Scientist: The target is the ribonuclease P protein component of Candidatus Hepatoplasma crinochetorum: MKKIYSLKNKQLFQKVLSEGKKWYSEYFSIFYLPNDETKIGISIPKKHGDAVFRNKQKRQIKNIIGNFQNLNLIKKNFIIIVKKPFYDLSFEKKEQIIINLLNKFI

The starting minibinder is: QQEALELLDGAMDAIDAHLEFLGIPEEEFRERKRRAREVFLRQLRRGGYSDPVEVFARALRQAQREAAGEPEPDHERILARAVDLFIEELERQ

Backbone model:
Amino acid sequence: MKKIYSLKNKQLFQKVLSEGKKWYSEYFSIFYLPNDETKIGISIPKKHGDAVFRNKQKRQIKNIIGNFQNLNLIKKNFIIIVKKPFYDLSFEKKEQIIINLLNKFI
Amino acid sequence: QQEALELLDGAMDAIDAHLEFLGIPEEEFRERKRRAREVFLRQLRRGGYSDPVEVFARALRQAQREAAGEPEPDHERILARAVDLFIEELERQ
């Protein structure tokens, strides 16, 4: 995933969680706000695993997002909080689920 | 009842996302989170509840307002204040 799409600003991160719209599924808790640009934060709660595990899951998700066409069309500050059922999926299923999620928010 | 537990998990997810994003050790908030869950579950047993995702969001906005005059905000302190306000509000209900 290109760095221009990473949500890194702490104040913005907190604003999305405090003011954003919410969407929940079996695999994600999603918080989002409209924006002129696309910014994506990926959160893997520390209680789900150690740093090695969490970094591996983040890399998989970032790789899938990085290959998504039209990421710029989402136009939201978008926080993806990953739920435990996601981790046990095959890479191919993870890819399909993430692609479907991103398309839902265009 | 299941809807309430999903909303509680959503509020815990929001706190956990902050901890992970800000690099705060899980231990620093473990007791606060346990207390928040306990208070909400007690509220639920009494036959009614407020949406804990919204209660936490309001608490976070209040903590942010309290810190708005500071040139270099302490995000861990703001989060701790937000979780404390969240617990207090759940207790009042």
């Amino acid at each position: 995933m290109k760095k221009i799409y990473s949500l890194k600003n702490k104040q913005l991160f907190q604003k999305v969680l405090s003011e954003g719209k919410k969407w929940y599924s079996e695999y994600f808790s999603i918080f989002y706000l409209p924006n002129d640009e696309t910014k994506i934060g990926i959160s893997i709660p520390k209680k789900h695993g150690d740093a090695v595990f969490r970094n591996k899951q983040k890399r998989q998700i970032k790789n899938i997002i990085g290959n998504f066409q039209n990421l710029n069309l989402i136009k939201k500050n978008f926080i993806i909080i990953v739920k435990k059922p996601f981790y046990d999926l095959s890479f191919e299923k993870k890819e399909q689920i993430i692609i479907n999620l991103l398309n839902k928010f265009i | 009842q299941q809807e309430a537990l999903e909303l509680l998990d959503g509020a815990m997810d929001a706190i956990d996302a902050h901890l992970e994003f800000l690099g705060i050790p899980e231990e620093e908030f473990r007791e606060r989170k346990r207390r928040a869950r306990e208070v909400f579950l007690r509220q639920l047993r009494r036959g009614g509840y407020s949406d804990p995702v919204e209660v936490f969001a309001r608490a976070l906005r209040q903590a942010q307002r309290e810190a708005a005059g500071e040139p270099e905000p302490d995000h861990e302190r703001i989060l701790a204040r937000a979780v404390d306000l969240f617990i207090e509000e759940l207790e009042r209900q």

Colleague: All structures and binding outcomes here are computed, and none has been measured.

Scientist: What do G10R and F21W, both in the binder's helix 1, do in the first round?

Colleague: Predicted affinity is much higher, so this becomes the parent sequence. Arg10 rests against the target's Tyr24, which glycine hardly reached. Trp21 keeps target Lys10 and Phe13, trading Lys8 and Asn9 for Leu7 and Gly41. Larger side chains may cover more surface, but neither edit is isolated.

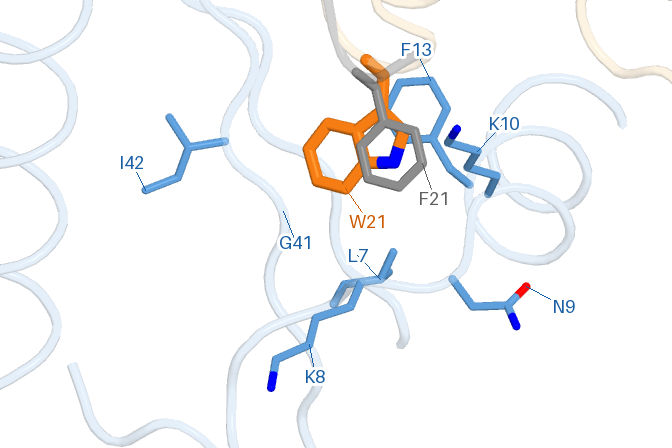
F21W near target Leu7, Lys10, Phe13 and Gly41, with the old side chain gray, the new one orange and target residues blue. In every panel, a dashed line is a polar contact in that particular model; only those that persist from model to model count as bonds in the text.

Scientist: And V53E, in helix 3?

Colleague: Computed binding goes down, and the edit is dropped. Valine lies against target Lys22; glutamate keeps that contact and adds a hydrogen bond to Tyr24. That bond may not repay the cost of partly burying a charge.

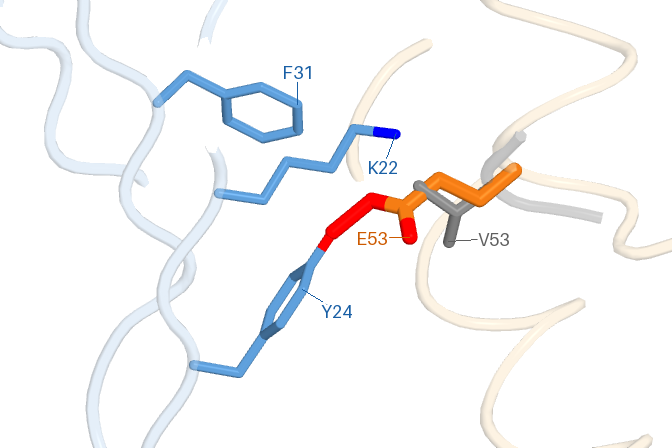
V53E beside target Lys22, Tyr24 and Phe31.

Scientist: How about R10L with I24W, in the loop after helix 1?

Colleague: Predicted affinity is about level, so the parent sequence stays. Leu10 reaches beyond target Tyr24 to Lys22, Ser29 and Phe31. However, position 24 loses its backbone hydrogen bond to target Lys46, and binder Asp13 its salt bridge to Lys47. Gains and losses may cancel.

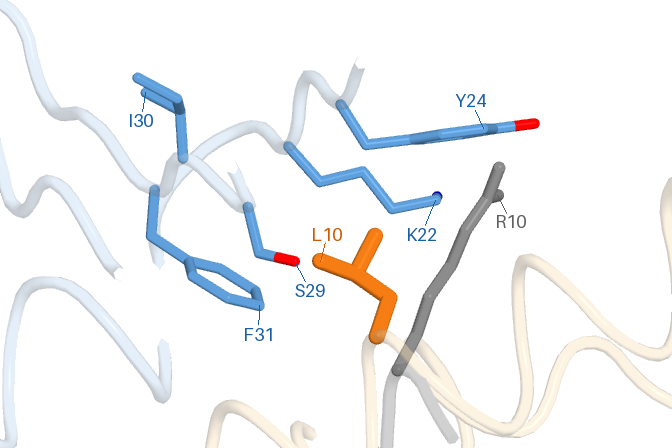
R10L among target Lys22, Tyr24, Ser29 and Phe31.

Scientist: What follows from E20F in helix 1 and I78T in helix 4?

Colleague: The modelled interaction gets weaker, and both are discarded. Glu20 hydrogen-bonds to target Ser43 and forms a salt bridge with Lys58, neither of which phenylalanine can do. Ile78 only grazed target Gln14, and threonine makes no lasting contact. Either edit could contribute.

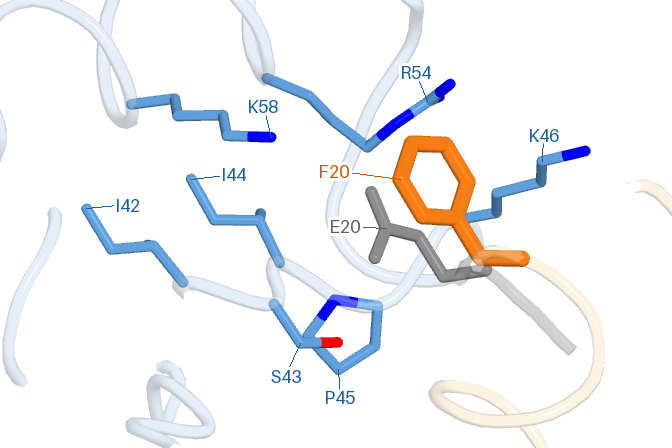
E20F near target Ser43, Lys46 and Lys58.

Scientist: And reversing a charge in helix 3 with E54K?

Colleague: That is predicted to diminish binding, so glutamate stays. Its salt bridge to target Lys22 disappears, and the new lysine finds no steady partner. A positive charge probably sits poorly beside this lysine-rich target.

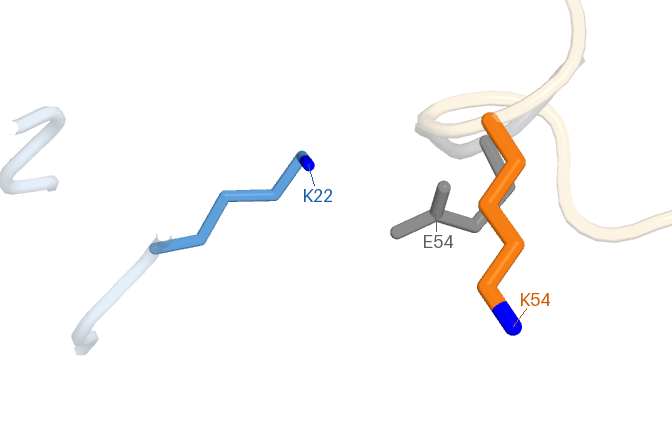
E54K beside target Lys22.

Scientist: What about V53R and Q64M, both in helix 3?

Colleague: Computed binding goes down sharply; neither is kept. Arg53 gives up valine's contact with target Lys22, perhaps through charge repulsion, and just brushes Tyr24. Met64 exchanges a hydrogen bond to target Ser18 for contact with Gln14 and Lys15. This round cannot separate the two effects.

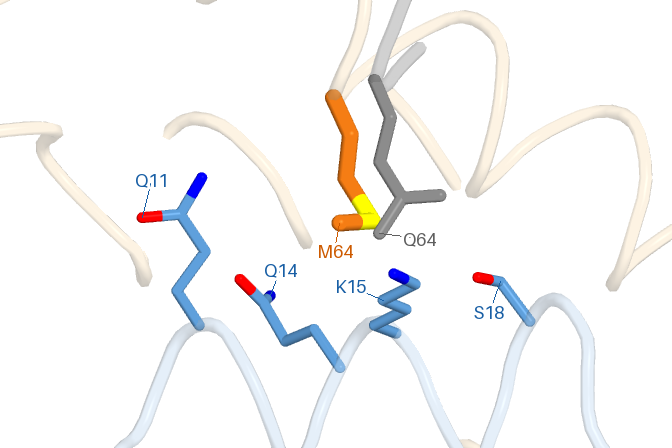
Q64M near target Gln14, Lys15 and Ser18.

Scientist: Suppose we combine E20T and E54F?

Colleague: The modelled interaction is essentially unchanged, and the parent sequence stands. The salt bridges to target Lys58 and Lys22 both go, as does the hydrogen bond to Ser43, and the replacements scarcely meet the target. The contacts don't explain this tolerance, but those bridges appear dispensable here.

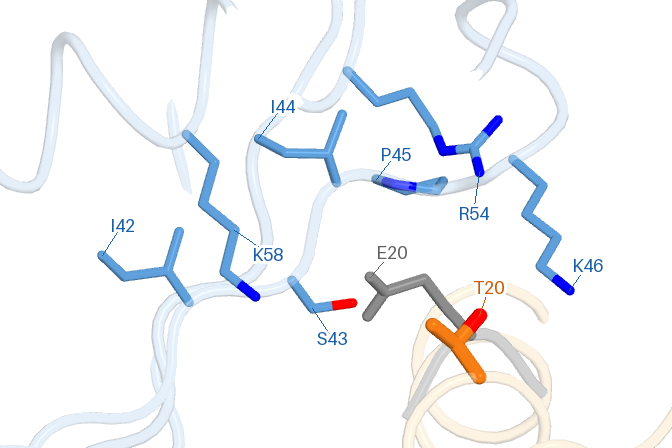
E20T near target Ser43, Lys46 and Lys58.

Scientist: And E20K alone?

Colleague: Predicted affinity is far lower, and the edit is rejected. The binder no longer has a reliable placement, so no new contacts can be read. Glu20 faced target Lys46 and Lys58, and a lysine there would plausibly be repelled in a way neutral threonine is not.

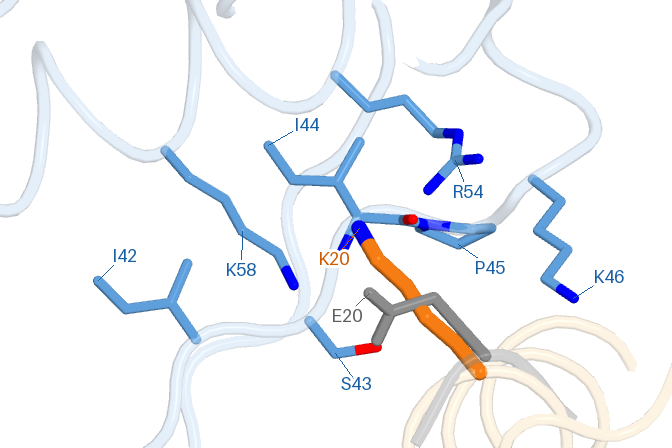
E20K laid onto the earlier pose, near target Lys46, Arg54 and Lys58.

Scientist: What comes of D16Q in helix 1 with L60H in helix 3?

Colleague: The modelled interaction gets much weaker, so neither carries forward. The binder shifts position. Gln16 loses aspartate's salt bridge to target Lys47, while His60 leaves leucine's place against Leu17 and Ser18 and only skims Gln14. Losing a charge pair and a nonpolar contact together may unseat it.

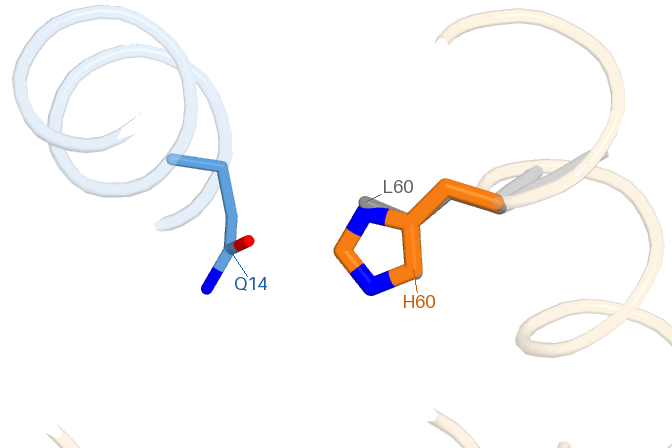
L60H near target Gln14, with the old binder laid onto the new pose.

Scientist: Next, A17K in helix 1 with L60F?

Colleague: Computed binding falls steeply, and both are dropped. No trustworthy arrangement emerges. Ala17 sat against target Ile81, where a long, charged lysine may not fit, though phenylalanine could also disturb the contact with target Leu17 and Ser18.

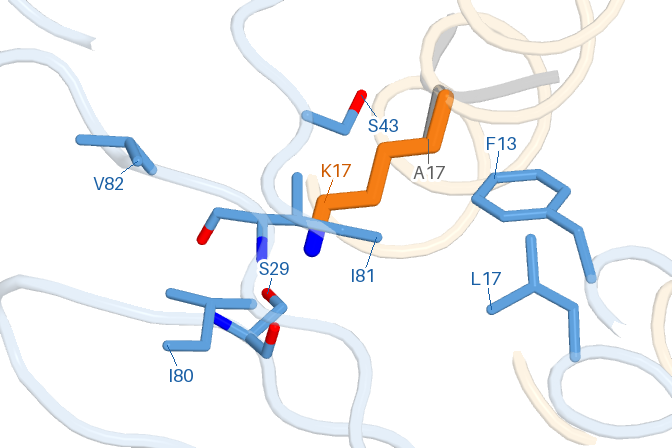
A17K laid onto the earlier pose, near target Phe13, Leu17 and Ile81.

Scientist: And L60F paired with H18Y, in helix 1?

Colleague: This pair is predicted to diminish binding greatly and is set aside. Tyr18 keeps histidine's contacts with target Phe13, Gln14 and Leu17 and adds a hydrogen bond to Gln14. Phe60 also reaches Gln14, while binder His75 stops leaning on it. Two larger rings may crowd this spot.

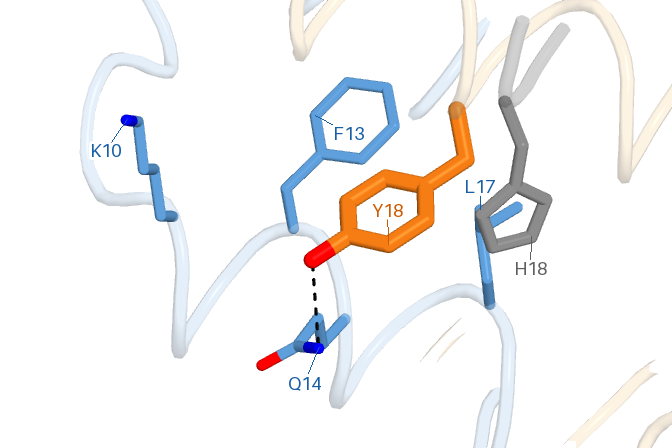
H18Y beside target Phe13, Gln14 and Leu17.

Scientist: What does R10Y do?

Colleague: Predicted affinity is much lower, so arginine remains. Tyrosine extends past target Tyr24 to Lys22, Ser29 and Phe31, and hydrogen-bonds to the backbone of Trp23 and Ile30. Binder Asp13 loses its bridge to Lys47, but that also happened in the neutral round with leucine, so the contacts leave this drop unexplained.

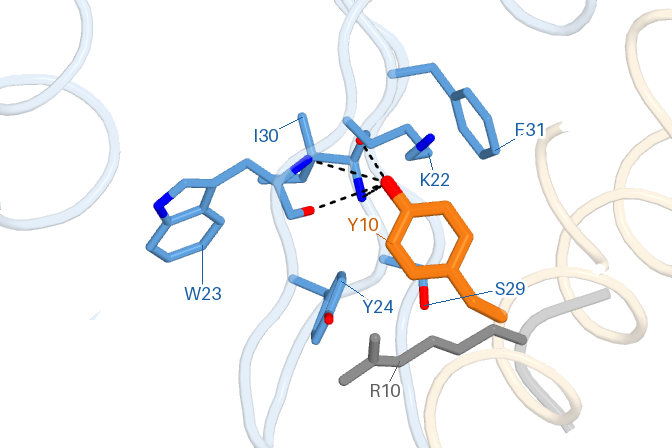
R10Y among target Lys22, Trp23, Tyr24, Ser29, Ile30 and Phe31.

Scientist: How does A14V, in helix 1, fare?

Colleague: It is predicted to boost binding and joins the parent sequence. Alanine fell just short of target Leu17 and Phe31, whereas valine nestles against both. Its extra methyl groups probably fill a hydrophobic gap, outweighing lost contacts such as binder Ala17 with target Ile81.

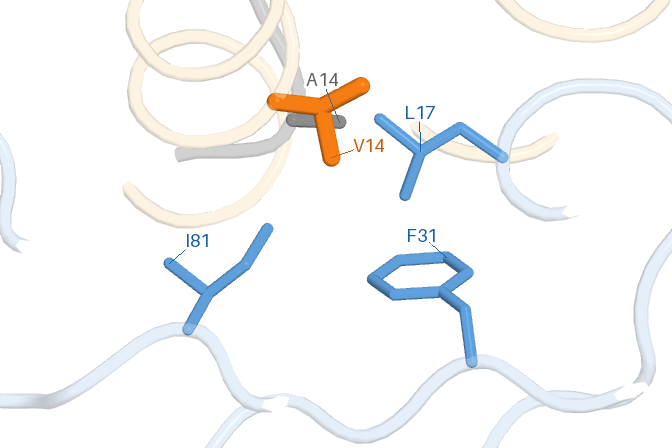
A14V beside target Leu17, Phe31 and Ile81.

Scientist: And L7K, earlier in that helix?

Colleague: Computed binding goes down, so leucine is retained. In this parent sequence Leu7 lies against target Tyr24, a contact lysine doesn't hold. Binder Asp9 also loses its salt bridges to target Lys47 and Lys83, suggesting that this end of the helix loosens.

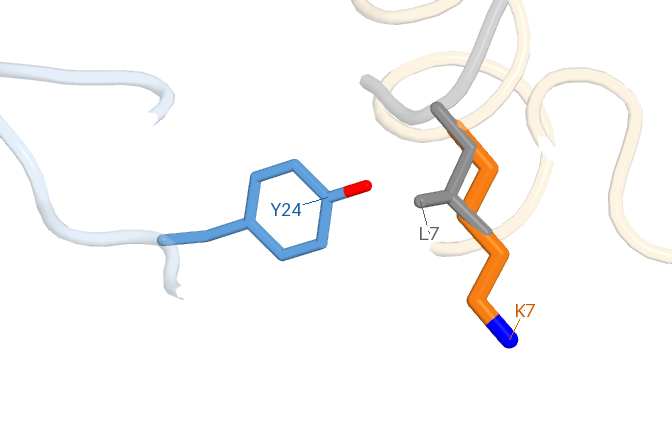
L7K beside target Tyr24.

Scientist: What about D16S with E26Y, in helix 2?

Colleague: The modelled interaction gets weaker, and the pair is dropped. Tyr26 settles against target Lys46, which glutamate hardly met, while Ser16 loses aspartate's now marginal contact with Lys47. Removing two negative charges may reduce attraction to those lysines even without close pairing.

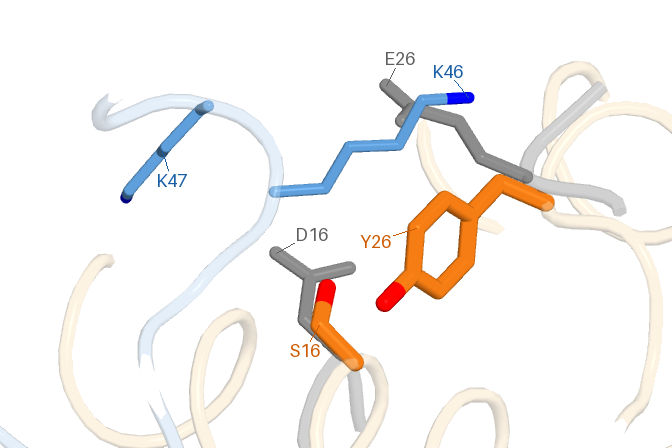
E26Y and D16S near target Lys46 and Lys47.

Scientist: And D9Q with D16Y, both in helix 1?

Colleague: Predicted affinity is far lower, leaving the parent sequence as it was. Gln9 forfeits the salt bridges to target Lys47 and Lys83, and Tyr16 lies along Lys47 without offering a charge. Binder Arg10 also loses hydrogen bonds to the target's backbone. Again, the loss of two acids is a plausible cause.

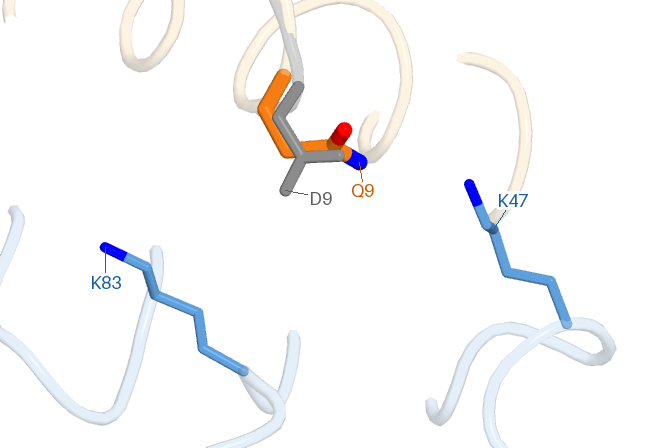
D9Q near target Lys47 and Lys83.

Scientist: What happens with H18Q and W21F?

Colleague: Computed binding goes up, and both enter the parent sequence. Gln18 stays against target Leu17, adds Phe13 and hydrogen-bonds to Gln14. The restored Phe21 lies across target Lys8, Asn9, Lys10 and Phe13, and binder Glu20 gains a hydrogen bond to the backbone of target Ile44. The slimmer pair may seat helix 1 better, though the credit can't be divided.

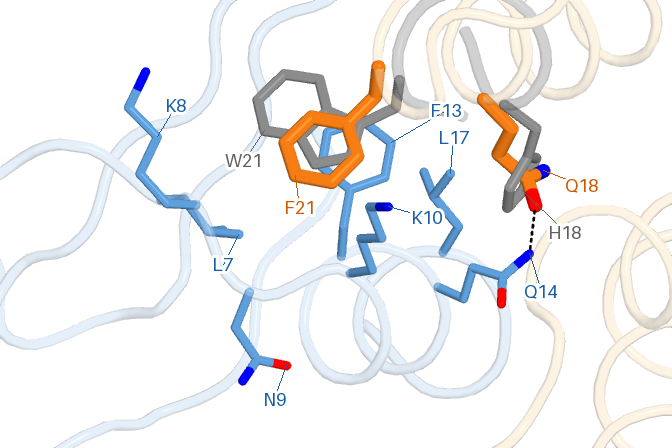
W21F and H18Q near target Lys8, Asn9, Lys10, Phe13, Gln14 and Leu17.

Scientist: And Q64M by itself?

Colleague: Predicted affinity holds about steady, and glutamine stays. Methionine again trades the hydrogen bond to target Ser18 for contact with Gln14 and Lys15, apparently an even exchange. That points to V53R as the likelier cause of their joint decline, although the parent sequence has changed since.

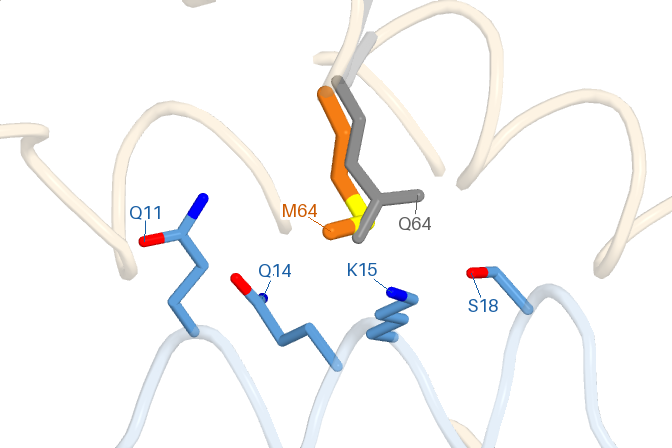
Q64M near target Gln14, Lys15 and Ser18.

Scientist: Which design is best overall?

Colleague: The one carrying G10R, A14V and H18Q, whose predicted affinity is much higher than the start's: QQEALELLDRAMDVIDAQLEFLGIPEEEFRERKRRAREVFLRQLRRGGYSDPVEVFARALRQAQREAAGEPEPDHERILARAVDLFIEELERQ

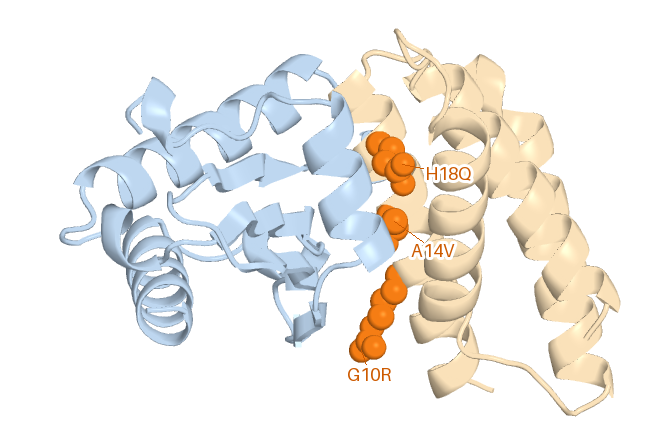
The final complex, with the target pale blue, the binder pale orange and side chains that differ from the start as orange spheres.

Scientist: So what does this target want from a binder?

Colleague: The predictions favor compact nonpolar side chains on helix 1: Val14 against target Leu17 and Phe31, Ala17 against Ile81, and Phe21 against Phe13. Beside them, Gln18 hydrogen-bonds to target Gln14, and Arg10 covers Tyr24, with leucine apparently tolerated there. Helix 3 contributes Val53 against target Lys22 and Phe31, and Leu60 against Leu17 and Ser18, while position 64 accepts glutamine or methionine.

They also favor acids facing the target's lysines, at binder positions 9, 13, 16, 20 and 54, though not every salt bridge is essential. They disfavor lysine at 7, 20 or 54, tyrosine at 10 and charge at 53. Larger residues at 17, 18 and 60 look risky too, but were only tried in pairs of edits.